# Tuning a nanobody against a beetle CHCH-domain protein

The target is coiled-coil-helix-coiled-coil-helix domain-containing protein 7 from the beetle group Cucujiformia. Its binding site is largely helical, with aromatic side chains set among charged and polar ones. The binder is a 122-residue nanobody, numbered sequentially along its chain.

Target sequence: MLNNEASVKKQKMHDREAEEKNPCLKESNLTSKCFNDNDFDKSKCTVEIENYKLCKSFWFEVQKDRRRRGIKPFMPVLEERDSIKKEFFKKVHG

Starting nanobody: EVQLQASGGGFVQPGGSLRLSCAASGSLSRFPAMGWFRQAPGKEREFVSAIDVNDGSDSYYADSVKGRFTISRDNSKNTVYLQMNSLRAEDTATYYCAPLSPSRGRPLPSYWGQGTQVTVSS

The structures and effects described here come from computer modelling, so they are plausible but untested. Each step makes one or more swaps in the template, the best design so far, and is compared with it.

## Step 1: Positions 32, 103 and 104

With P32L in CDR1 and S103A and R104G in CDR3, predicted affinity rises sharply. Leu32 keeps proline's contact with target Asn51 and adds Glu27, while Ala103 stays against target Phe58 and adds Cys55. Gly104 gives up arginine's packing and its hydrogen bond to target Ser57, perhaps freeing the loop to settle better. This step cannot separate their effects, and all three enter the template.

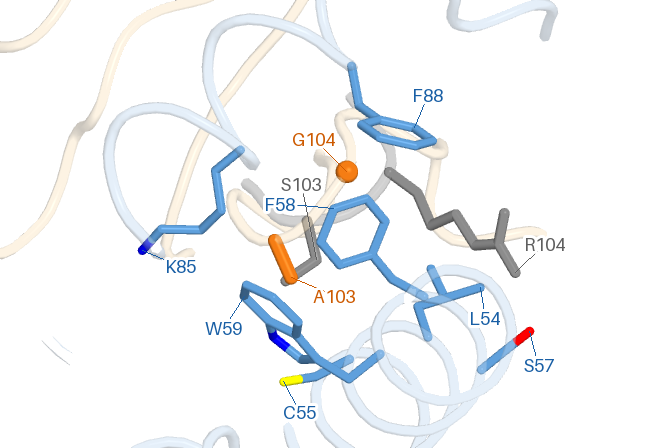
R104G and S103A near target Leu54, Cys55 and Phe58, with old side chains gray, new ones orange and target residues blue. Each close-up shows one of several predicted models, with close polar atoms joined by dashes; the discussion ignores those that don't recur across predictions.

## Step 2: Positions 32, 105 and 108

Combining L32W, G105S and L108F makes predicted affinity fall steeply. The model finds no reliable binding arrangement, so the new contacts are unknown. Leu108 in CDR3 had nestled against target Val47, Glu50, Asn51 and Leu54. Larger rings at 32 or 108 may not fit, but no single swap can be blamed.

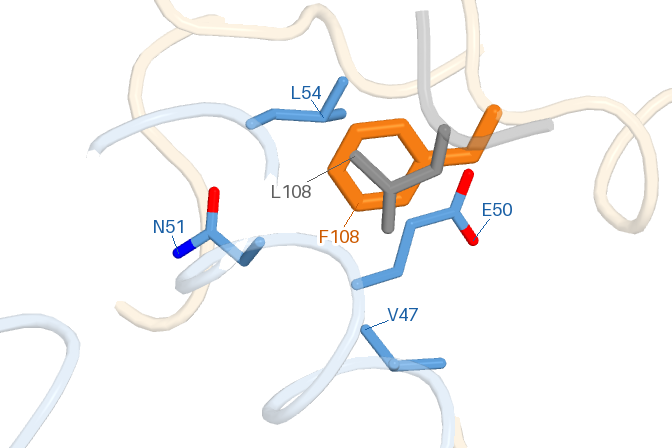
L108F beside target Val47, Glu50, Asn51 and Leu54.

## Step 3: Position 111

Predicted affinity rises with Y111F, at the end of CDR3. The ring still lies against target Thr46 and Val47 but loses its hydrogen bond to the Val47 backbone. This patch may suit a purely nonpolar ring, since burying a hydroxyl means stripping away its water. Phe111 joins the template.

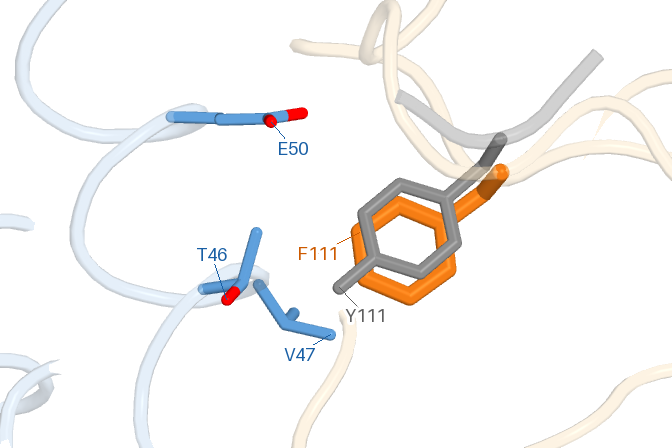
Y111F beside target Thr46, Val47 and Glu50.

## Step 4: Position 110

S110G leaves predicted affinity essentially unchanged. Serine hydrogen-bonds to target Glu50, whereas glycine makes no lasting contact. These bonds apparently add little, perhaps because water can replace them. The template keeps serine.

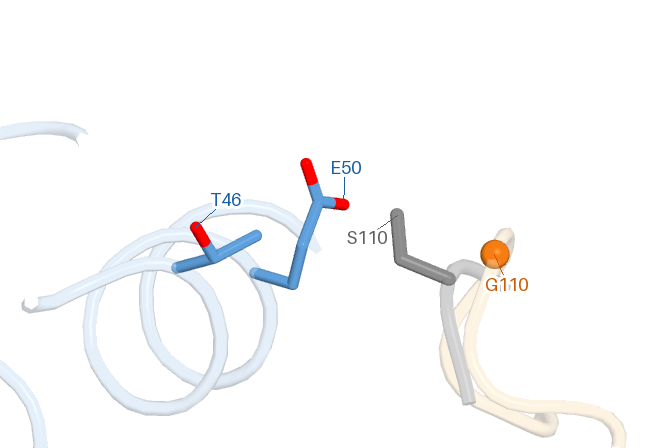
S110G near target Thr46 and Glu50.

## Step 5: Position 109

After P109E, predicted affinity holds steady. Proline rests against target Glu50, while glutamate only grazes it and may escape repulsion by keeping its distance. The swap is not kept.

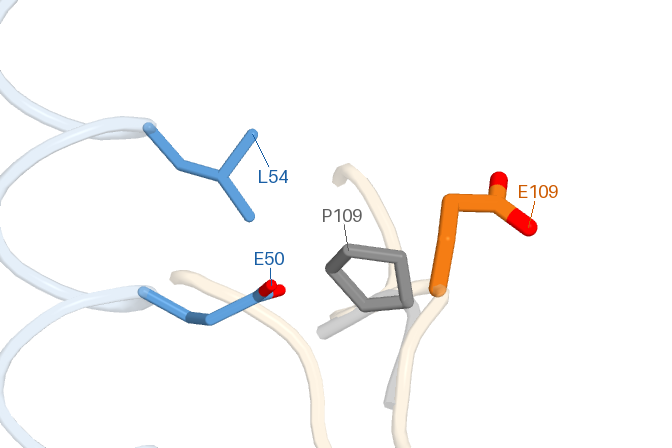
P109E near target Glu50 and Leu54.

## Step 6: Position 105

G105F makes no real difference to predicted affinity. The backbone hydrogen bond to target His93 survives, and the new ring meets target Phe89. However, the binder's framework Tyr60 loses contact with Phe89, possibly cancelling the gain. Gly105 stays.

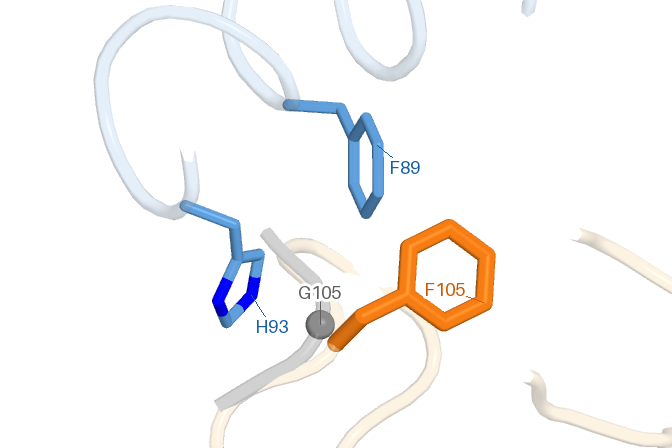
G105F beside target Phe89 and His93.

## Step 7: Positions 103, 104 and 111

Together, A103S, G104P and F111Y bring a large fall in predicted affinity. Ser103 keeps alanine's partners, Pro104 presses on target Phe58, and Tyr111 hydrogen-bonds to target Thr46 and Val47. Binder Leu108, meanwhile, loses target Leu54. Restoring tyrosine undoes an earlier gain, and rigid proline may distort the loop.

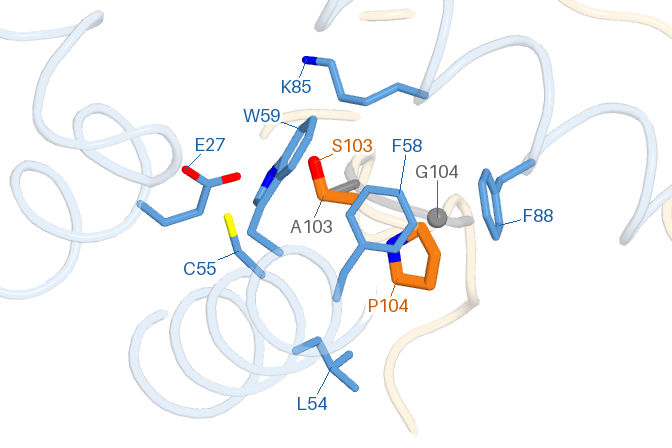
A103S and G104P near target Leu54, Cys55 and Phe58.

## Step 8: Positions 104, 105 and 110

Predicted affinity falls heavily with G104A, G105D and S110T, and no dependable pose emerges. The old glycines lay by the target's aromatic cluster of Phe58, Phe88, Phe89 and His93. Lost flexibility or a charge near those rings could be responsible.

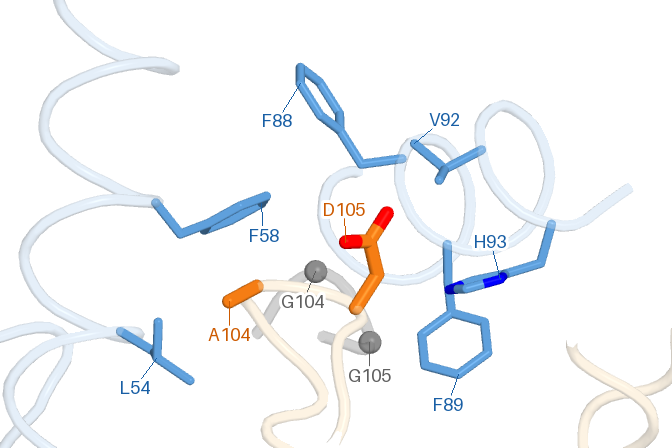
G104A and G105D near target Phe58, Phe88, Phe89 and His93.

## Step 9: Positions 100 and 105

Pairing L100D with G105A causes a steep fall in predicted affinity. The binder shifts, and position 100 trades nonpolar contact with target Phe89 for a hydrogen bond to His93. Ala105 loses glycine's backbone bond to that histidine. Since 105 accepts phenylalanine, the aspartate is the likelier cause, though it is not tested alone.

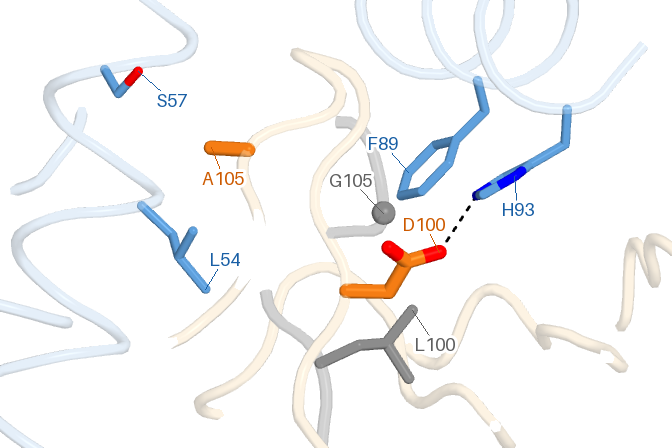
L100D and G105A with target Leu54, Ser57, Phe89 and His93.

## Step 10: Position 108

On its own, L108D makes predicted affinity fall sharply. No trustworthy pose remains. Aspartate would remove leucine's nonpolar cover from target Val47 and Leu54 and put a negative charge beside Glu50, both probably costly.

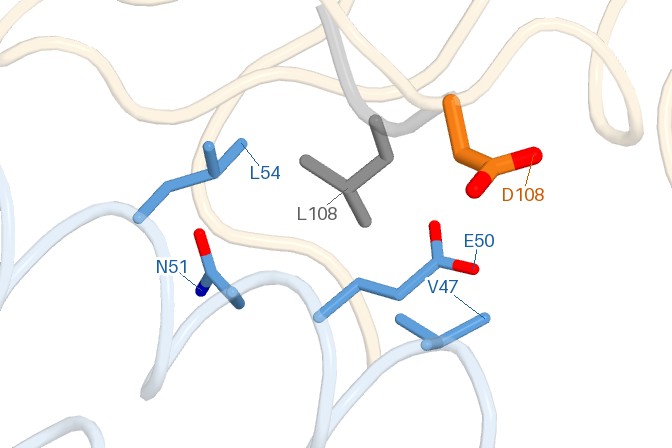
L108D laid onto the template's pose, beside target Val47, Glu50, Asn51 and Leu54.

## Step 11: Position 104

G104R restores the original residue, and predicted affinity falls a long way. Unlike glycine, arginine lies firmly against target Leu54 and Phe58 and hydrogen-bonds to Ser57. Yet binder Leu108 loses Leu54, and binder Ser110 loses target Glu50. The long side chain seems to unseat the rest of the loop, suggesting that its removal helped in step 1.

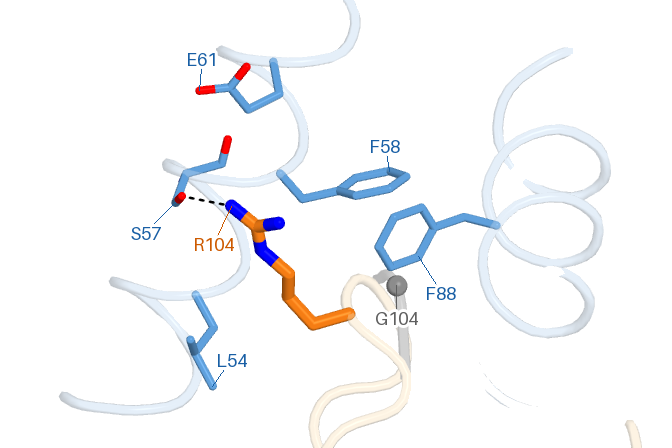
G104R beside target Leu54, Ser57 and Phe58.

## Step 12: Positions 101, 103 and 110

With S101T, A103S and S110G, predicted affinity falls. Thr101 still touches target Leu54, Ser103 adds target Lys85 to its neighbours, and Gly110 releases target Glu50. S110G alone was neutral, which points toward 101 or 103, though the contacts offer no clear explanation.

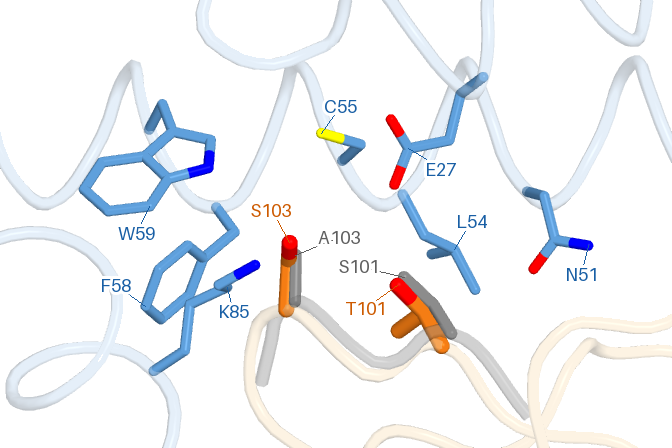
S101T and A103S near target Leu54, Cys55, Phe58 and Lys85.

## Step 13: Positions 32 and 111

A large fall in predicted affinity follows L32R and F111I. Arg32 abandons leucine's packing against target Lys26, Glu27, Leu30 and Asn51 and brings its positive charge close to Lys26. Ile111 keeps target Val47 but loses Thr46. Repulsion and reduced packing may both contribute.

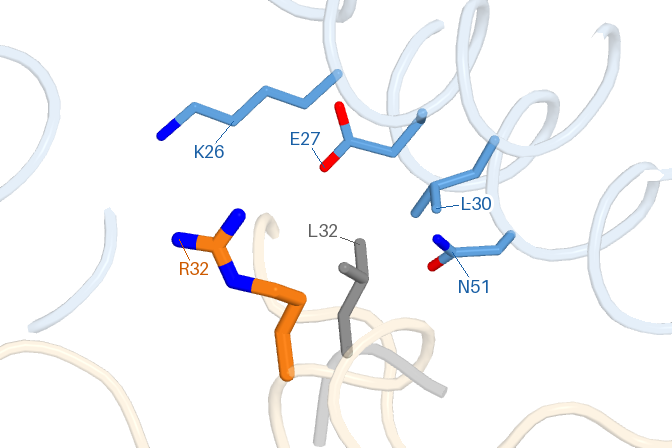
L32R near target Lys26, Glu27, Leu30 and Asn51.

## Step 14: Positions 33 and 101

A33M in CDR1 and S101H in CDR3 make predicted affinity rise. Methionine reaches target Phe89, where alanine had no stable partner. Serine touched only target Leu54, but histidine also covers Glu27, Asn51 and Cys55 and hydrogen-bonds to Glu27. Either may help by filling unused space, and both enter the template.

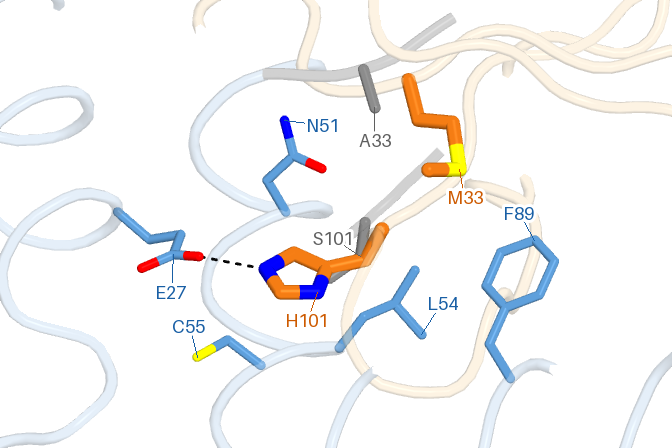
A33M and S101H with target Glu27, Asn51, Leu54, Cys55 and Phe89.

## Step 15: Position 32

Predicted affinity stays level with L32I. Isoleucine matches leucine in size and nonpolar character, and it meets the same target residues, Glu27 and Asn51. The template retains leucine.

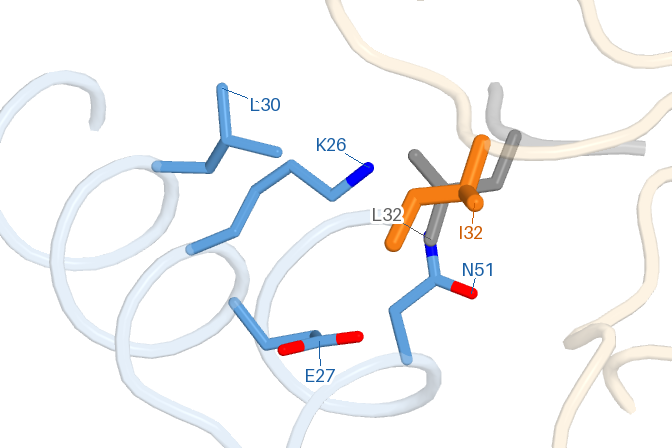
L32I near target Lys26, Glu27 and Asn51.

## Step 16: Position 110

Tried on the current template, S110G again leaves predicted affinity about the same. The hydrogen bonds to target Glu50 disappear, supporting the idea that they are dispensable. Serine remains.

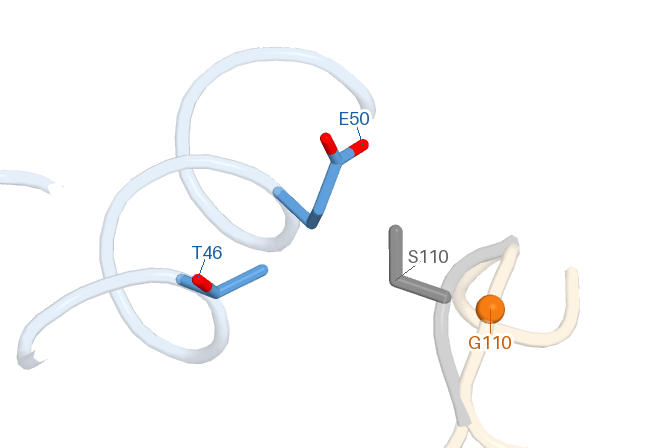
S110G beside target Thr46 and Glu50.

## Step 17: Positions 32 and 50

With L32V and the CDR2 swap A50K, predicted affinity falls markedly. The shorter valine loses target Glu27 and Asn51. Lys50 presses against target Phe89, which alanine only brushed, while binder Met33 loses that ring and binder Asp58 loses its salt bridge to target Lys86. A gap at 32, crowding at 50, or both could explain the result.

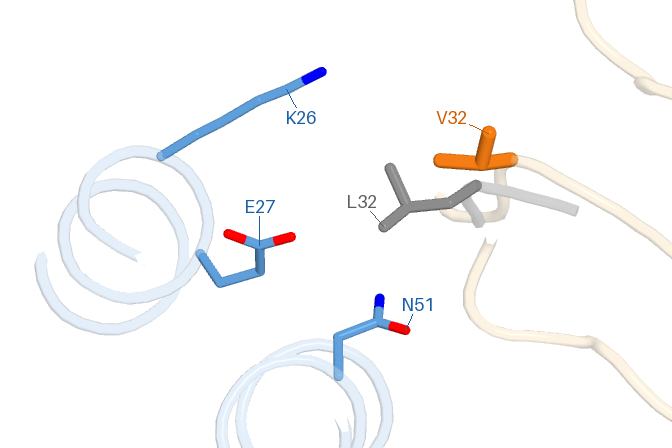
L32V near target Lys26, Glu27 and Asn51.

## What this target wants

The best design comes from step 14 and carries P32L, A33M, S101H, S103A, R104G and Y111F. Its predicted affinity is far above the starting nanobody's, and its interface is modelled with confidence.

Final nanobody: EVQLQASGGGFVQPGGSLRLSCAASGSLSRFLMMGWFRQAPGKEREFVSAIDVNDGSDSYYADSVKGRFTISRDNSKNTVYLQMNSLRAEDTATYYCAPLHPAGGRPLPSFWGQGTQVTVSS

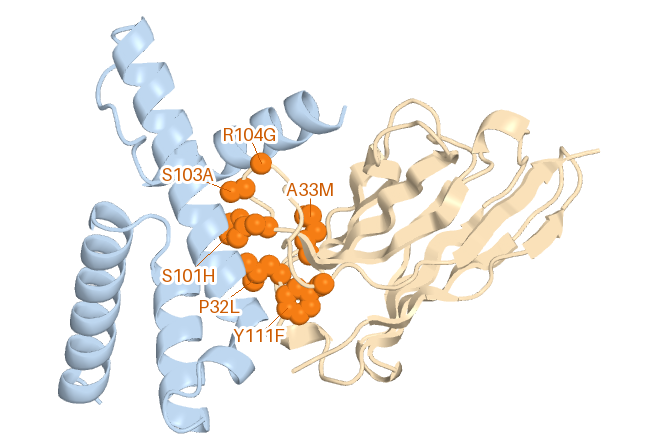
The final complex, with the target pale blue, the binder pale orange and side chains that differ from the start as orange spheres.

The predictions favor nonpolar cover for two target patches. Around target Thr46, Val47 and Leu54, binder Leu108 and Phe111 provide it. At target Phe89, binder Met33, Phe47, Tyr60 and Leu100 do so.

Near target Glu27 and Asn51, the favored arrangement has leucine or isoleucine at binder position 32 and histidine at 101, although His101 is only tested together with Met33. Beside target Phe58, it has small residues, alanine at 103 and above all glycine at 104. Binder Arg30, Asp55 and Asp58 form salt bridges to target Glu48, Lys26 and Lys86, respectively, but are never swapped. Binder positions 105, 109 and 110 each tolerate at least one substitution without gaining from it.

The clearest swaps to avoid are arginine at 104 and aspartate at 108. Charges at binder positions 32, 50 and 100 are also suspect, though they appear only in combinations. Overall, the predictions favor a well-seated, closely packed CDR3 over extra hydrogen bonds.